Interviewer: The target is the exosporium leader peptide from Paenibacillus.

Target sequence: MATIISYGSQAKIPLDPLNTVVTIAGIVGAGAGLATSQVNISPANPASFSSRVELNGSFSVTALANSQFFVLIRRAGVDIYRSFFRFTTLTDIQLNVQWVDGPYIGIHNYELVIQNDSTLPISLFGPISFTATAIGGEGVI

Starting minibinder sequence: DDYEIYFEFEFEEADPELEAELRENFEENWNPVRRRPRGRISFTIRRGGRTYRGRVSFSYRRRRH

Co-folded model of the target and the binder:
């Protein structure tokens, strides 16, 4: 039987969806952190020794024609998930990313990141949510 | 170890240009190798006055030499 070992979440509610636009500037820096979450896979819990972390992120973006960007999930600053988006026309996209990670015992910090890969700005708006669920026991790994 | 990523696409509405665009996007996807990585992206896309929905599932397989 699968058991939840630990759960972390973050949700950000925009101030006003019609007027709240977070602009992510063009090729500058390592990307914009959208949300973070944490799990603790404790050795005191026997289920921890056969465990996984299920990650779920959700957000919305307006991308100008020929803009491009990466969506990343990082664990302790290291990329564990990366996807690339490029659109030839103005595109609104709502994304849900589901990823499975298998870290060792310990406290693990995750970050959902968007990294602009063009000189065109991208607009982030709408709710952002990011959850990490550590699950252990039967059928895990 | 050398891994290949495999993608399975499911679109609720057909649009060959968008499908090709998304496949090209995901072919440029870079993911650090992880043991038995599995994932899914679901999306709702609005452009040209139309709405498109779909999913992409990921799996990794060890490349043979």
């Amino acid at each position: 039987m699968a058991t939840i070992i630990s759960y972390g979440s973050q949700a950000k509610i925009p101030l006003d969806p019609l007027n709240t636009v977070v602009t992510i500037a063009g090729i500058v820096g390592a990307g914009a952190g959208l949300a973070t979450s944490q799990v603790n896979i404790s050795p005191a819990n026997p289920a921890s020794f056969s465990s996984r972390v299920e990650l779920n992120g959700s957000f919305s973006v307006t991308a100008l024609a020929n803009s491009q960007f990466f969506v990343l999930i990082r664990r302790a600053g290291v990329d564990i998930y990366r996807s690339f988006f490029r659109f030839t026309t103005l595109t609104d996209i709502q994304l849900n990313v589901q990823w499975v990670d298998g870290p060792y015992i310990g406290i693990h910090n995750y970050e959902l990141v968007i990294q602009n890969d063009s000189t065109l700005p991208i607009s982030l708006f709408g709710p952002i949510s990011f959850t990490a669920t550590a699950i252990g026991g039967e059928g895990v790994i | 170890d050398d891994y290949e990523i495999y993608f399975e696409f499911e679109f609720e509405e057909a649009d060959p240009e968008l499908e090709a665009e998304l496949r090209e996007n995901f072919e440029e996807n870079w993911n650090p190798v992880r043991r038995r990585p599995r994932g899914r992206i679901s999306f709702t896309i609005r452009r040209g006055g139309r709405t498109y929905r779909g999913r992409v599932s990921f799996s990794y397989r060890r490349r043979r030499h």

Designer: All structures and outcomes here come from computed predictions of the complex, not from measurements.

Interviewer: What happens when the binder takes R34Y and F43S?

Designer: The mutant ranks worse, so the starting design remains the parent. In the parent, loop residue Arg34 hydrogen-bonds to the backbone of target Asp79 and rests against Ile80, while Phe43, on the binder's second strand, contacts target Ile93. The mutant cannot be placed reliably, and neither edit can be blamed alone.

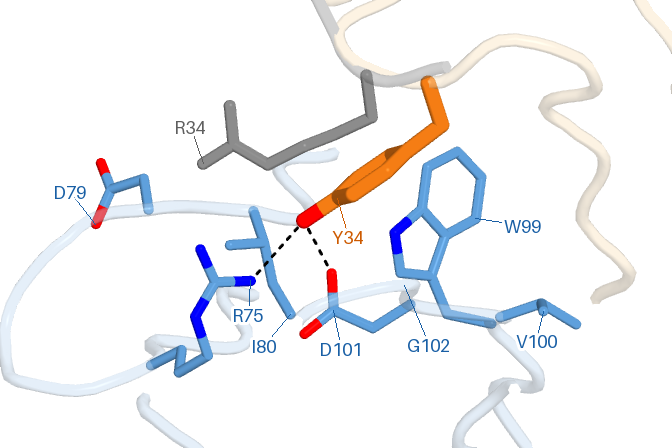
R34Y near target Asp79 and Ile80, with the old side chain gray, the new one orange and target residues blue. Dashes in these pictures mark polar contacts in a single prediction; the discussion ignores those that don't recur across predictions.

Interviewer: What about W30F with P37G?

Designer: The modelled interface improves greatly, and this becomes the parent. Both edits lie in a binder loop. Phe30 gives up the tryptophan's contact with target Arg82, and Gly37 only grazes target Trp99, where proline rested. Binder Arg40 gains contact with target Gln98. These contacts hardly explain the gain, though a more flexible loop might settle more easily.

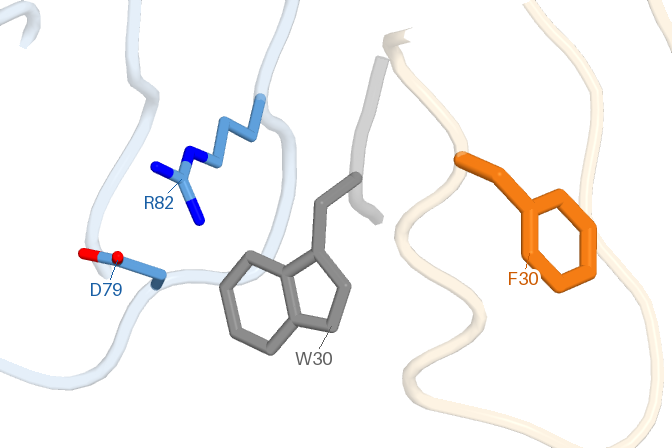
W30F beside target Asp79 and Arg82.

Interviewer: And E24P with F58L?

Designer: That ranks far worse. Glu24, in the binder's first helix, loses its salt bridge to target Arg86. On the third strand, leucine fails to keep Phe58's contacts with target Tyr81 and Trp99. Proline may also distort the helix, but these effects cannot be separated.

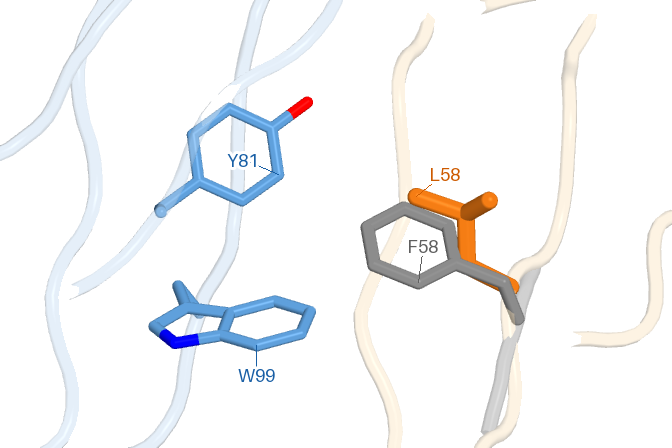
F58L beside target Tyr81 and Trp99.

Interviewer: How do E28D and F43N fare?

Designer: They are predicted to be strongly deleterious, leaving no dependable placement. The binder's helical Glu28 has no stable target contact to lose, whereas Phe43 lies against target Ile93. A polar asparagine probably suits that hydrophobic neighbour poorly, although aspartate could also weaken the helix.

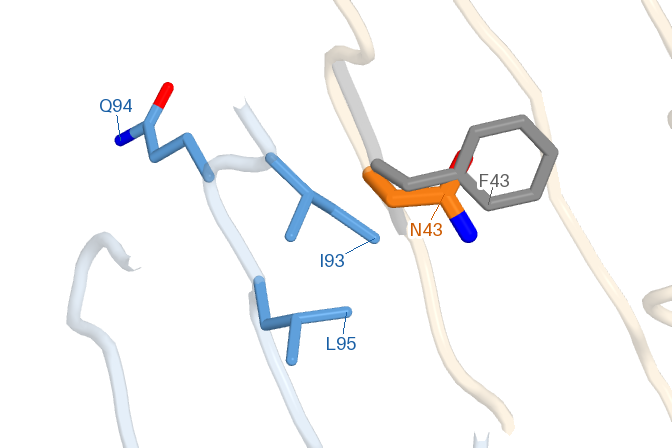
F43N near target Ile93, Gln94 and Leu95.

Interviewer: What does F43W do?

Designer: It is predicted to be beneficial and is carried forward. Like phenylalanine, tryptophan sits against target Ile93. The partner is unchanged, so my inference is that the broader ring covers this hydrophobic spot more fully.

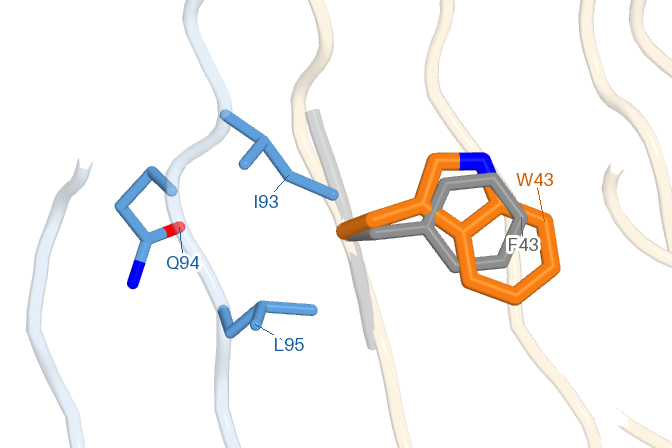
F43W near target Ile93, Gln94 and Leu95.

Interviewer: What about N25W?

Designer: The modelled interface deteriorates sharply. Asn25, in the binder's first helix, contacts target Phe85 and hydrogen-bonds to the backbone of Arg86. Tryptophan keeps both interactions and adds packing against target Arg86 and Phe87. The contacts don't explain the decline; perhaps the bulk disturbs how the helix sits.

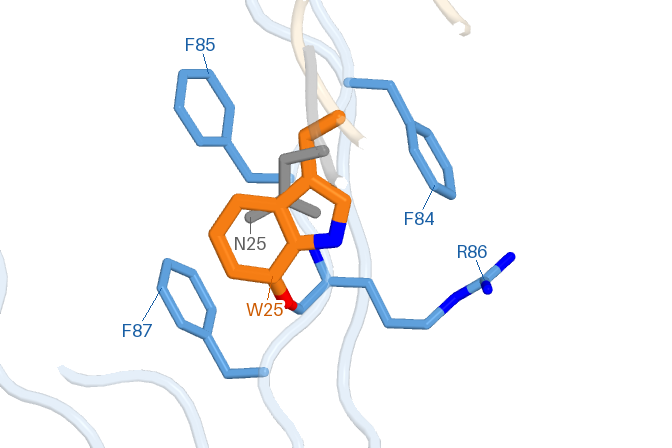
N25W beside target Phe85, Arg86 and Phe87.

Interviewer: And N25W together with R35V?

Designer: This also ranks far worse than the parent. Its position on the target is uncertain, so I cannot describe new contacts. Binder Arg35, in the loop, has no lasting target contact in the parent, and valine there fails to rescue Trp25.

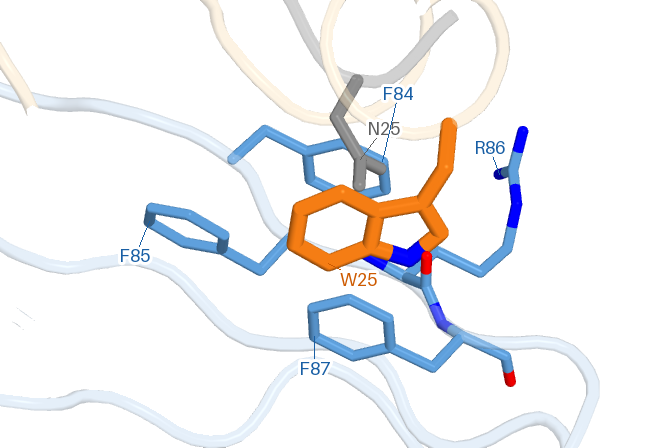
N25W near target Phe84 through Phe87, with the mutant laid onto the parent's pose.

Interviewer: What if N25W comes with R36D?

Designer: The pair is predicted to be highly damaging. Binder Trp25 contacts target Phe84, Phe85 and Arg86 and retains the hydrogen bond, while loop residue Asp36 loses arginine's faint touch on target Trp99. Binder Phe30 gains contact with target Tyr81, and binder Arg34 and Arg38 no longer sit near the like charges of target Arg75 and Arg52. Those changes look helpful, so they don't account for the result.

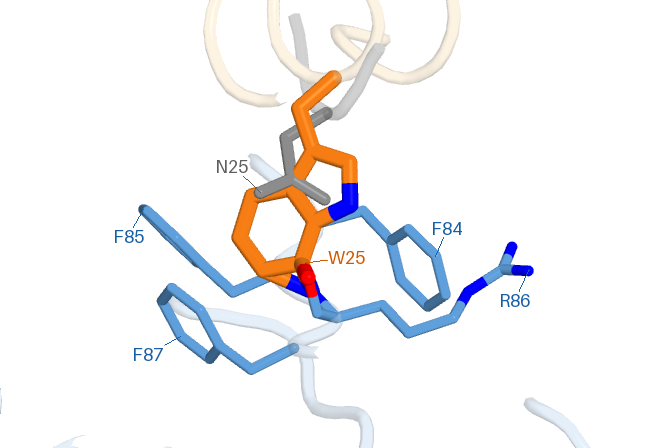
N25W beside target Phe84, Phe85 and Arg86.

Interviewer: And N25W with N29Y?

Designer: It ranks worse. Binder Trp25 now meets target Phe84, losing the Phe85 contact and the bond to Arg86. One helical turn along, Tyr29 touches target Phe84 as asparagine does, and binder Ser42 gains a hydrogen bond to target Asn96. The setback is smaller than with N25W alone, suggesting that tyrosine partly compensates.

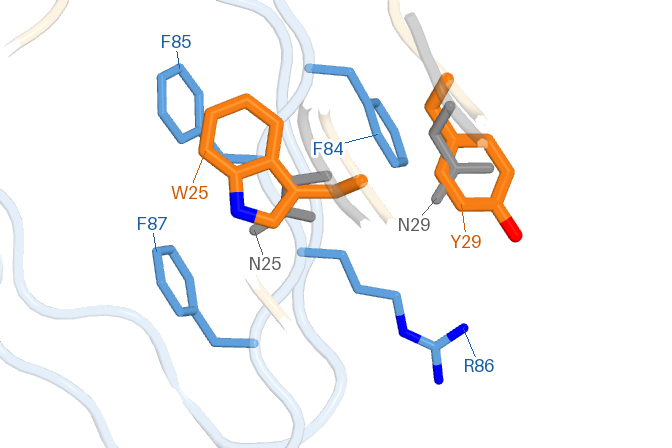
N25W and N29Y near target Phe84 through Phe87.

Interviewer: How does N25H do?

Designer: It is predicted to be deleterious. Histidine keeps the contact with target Phe85 and the bond to the Arg86 backbone, and also leans on Arg86. Elsewhere, binder Arg40 loses its packing against target Gln98. Preserving the hydrogen bond appears insufficient.

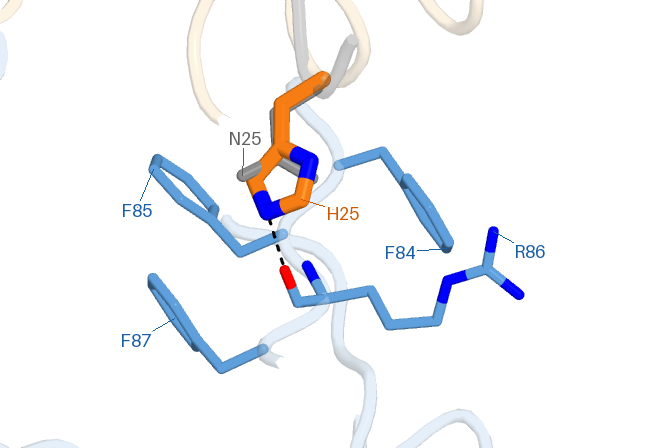
N25H beside target Phe85 and Arg86.

Interviewer: What about E21Y with T44W?

Designer: The mutant ranks far worse, with no trustworthy arrangement of the complex. In the parent, helical Glu21 touches target Phe87 and hydrogen-bonds to the Thr88 backbone, while binder Thr44 pairs backbone to backbone with target Gln94. Either bulky replacement could upset the fit.

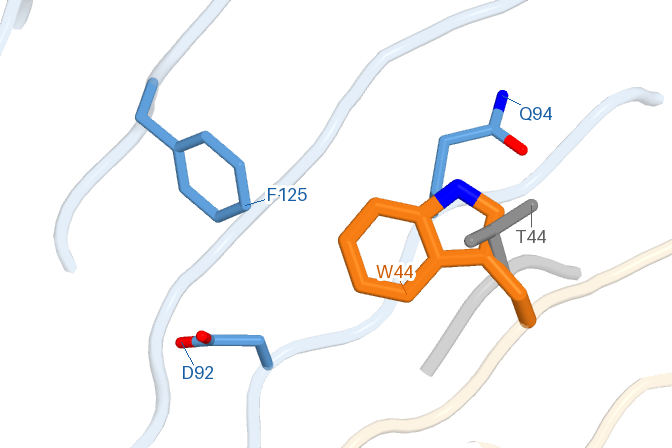
T44W near target Asp92, Gln94 and Phe125.

Interviewer: And P32W?

Designer: The modelled interface deteriorates. The binder's loop proline only brushes target Arg82, and tryptophan finds no stable partner, although binder Ser42 gains a hydrogen bond to target Asn96. Proline's value may lie in shaping the loop.

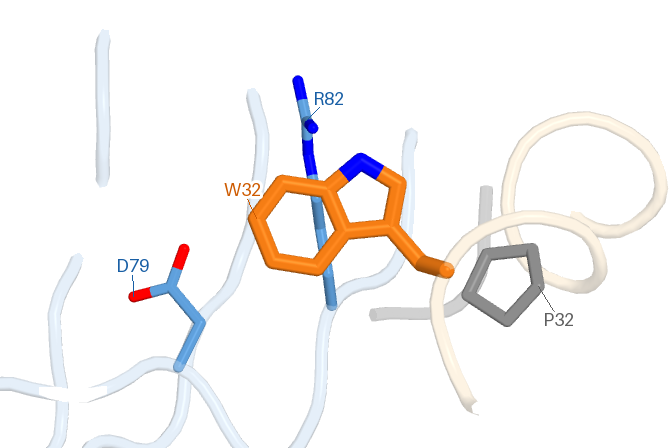
P32W near target Asp79 and Arg82.

Interviewer: What does N25Q do?

Designer: It ranks worse. Glutamine preserves the contact with target Phe85 and the bond to the Arg86 backbone, adding packing against Arg86. It carries the same amide on a side chain one carbon longer, which suggests that length matters here.

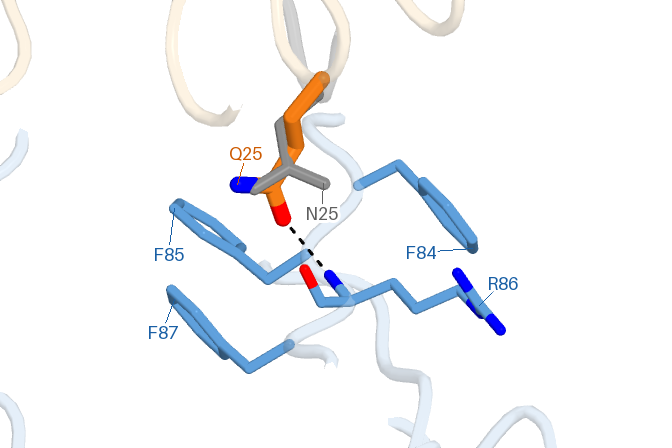
N25Q beside target Phe85 and Arg86.

Interviewer: How about R47H?

Designer: That edit is predicted to be damaging. Arg47, on the binder's second strand, hydrogen-bonds to target Thr89 and Thr91. Histidine bonds to and rests against Thr89 but loses Thr91, plausibly for lack of reach. A new contact between binder Leu22 and target Phe87 does not make up the difference.

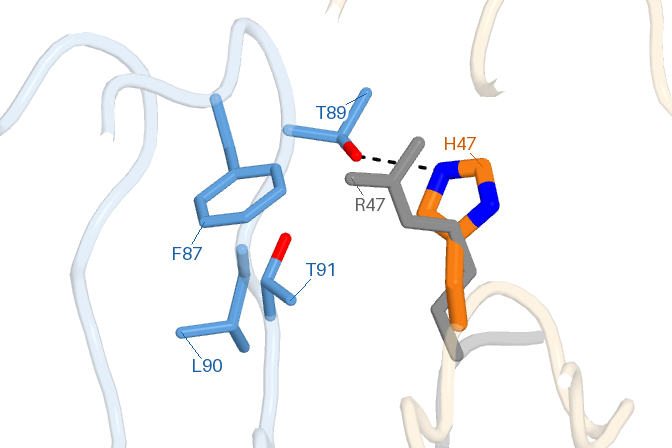
R47H near target Thr89 and Thr91.

Interviewer: And W43V with T44F?

Designer: The modelled interface deteriorates greatly. Yet binder Val43 still touches target Ile93, and Phe44 keeps the backbone pairing with target Gln94. Binder Arg40 even gains a hydrogen bond to target Gln98, and Ile41 a contact with target Tyr81. The contacts leave this unexplained. Reduced coverage of Ile93 would fit the other edits at position 43, but Phe44 may contribute.

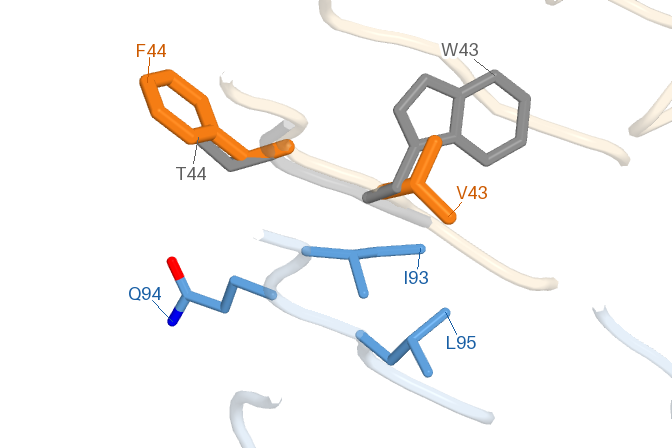
W43V and T44F beside target Ile93, Gln94 and Leu95.

Interviewer: What about N29Y with F58I?

Designer: The pair is predicted to be advantageous, giving a new parent. Binder Tyr29 keeps the contact with target Phe84, now offering an aromatic ring. Ile58 retains target Trp99 but releases Tyr81, while binder Phe30 settles against target Tyr81, Arg82 and Ser83. Binder Arg34 loses a salt bridge to target Asp101, and Arg40 its packing against target Gln98. The repacking may outweigh those losses, though neither edit can take sole credit.

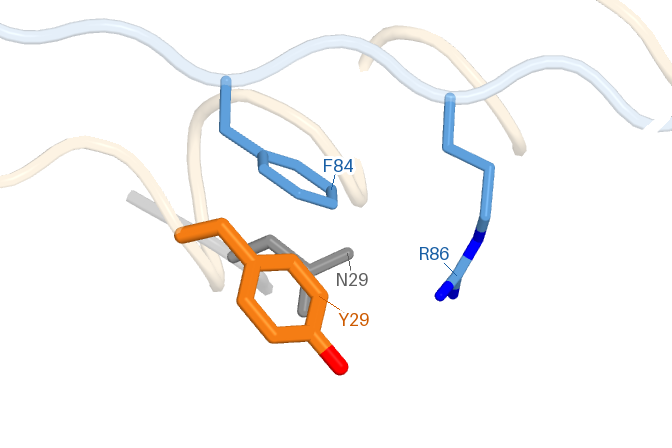
N29Y near target Phe84 and Arg86.

Interviewer: And N25Q with Y29N?

Designer: That ranks worse than the parent. Binder Gln25 keeps target Phe85 and the hydrogen bond, but its packing shifts from target Phe84 to Arg86. Binder Asn29 still touches Phe84, while Asn31 loses its backbone bond to target Arg82. Since N25Q is unfavorable alone, this doesn't isolate tyrosine's contribution.

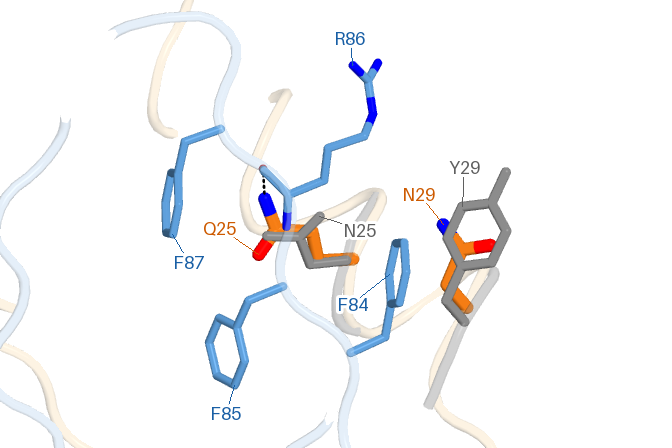
N25Q and Y29N near target Phe84 through Phe87.

Interviewer: Which design ranks best overall?

Designer: The one carrying N29Y, W30F, P37G, F43W and F58I. It ranks far better than the start, and its interface is predicted with confidence.

Final sequence: DDYEIYFEFEFEEADPELEAELRENFEEYFNPVRRRGRGRISWTIRRGGRTYRGRVSISYRRRRH

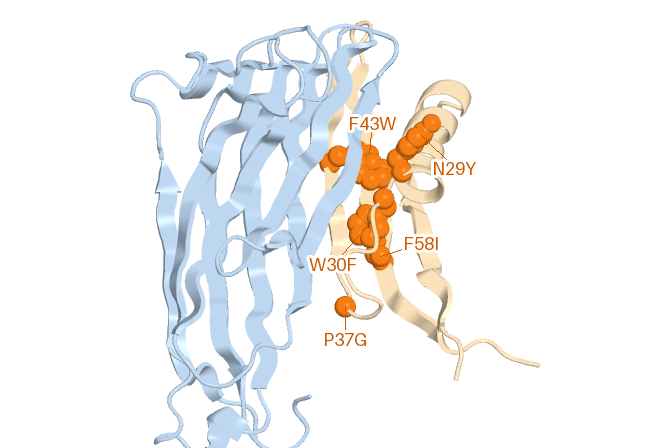
The final complex, with the target pale blue, the binder pale orange and side chains that differ from the start as orange spheres.

Interviewer: What does this target want from a binder?

Designer: The predictions favor a strand and adjoining loop that pair their backbone with target Asp92 through Val100. Along that strand, they favor a large aromatic at binder position 43 against target Ile93, and arginine over histidine at 47 near target Thr89 and Thr91.

The binder's helix covers target Phe84 through Phe87. There, the clearest preference is for compact Asn25, bonded to the target's Arg86 backbone. Support is less direct for binder Glu21 bonding to target Thr88, Glu24 pairing with target Arg86, and Tyr29 against target Phe84, because those edits come in pairs. The same caution applies to the binder's flexible Gly37 and its hydrophobic Phe30 and Ile58, which together cover target Tyr81 and Trp99.

On the binder, the predictions argue against enlarging position 25 or replacing Pro32 with tryptophan. Paired edits also warn against small or polar residues at 43, aromatics at 44 and proline within the helix. Extra contacts alone do not make a better modelled interface.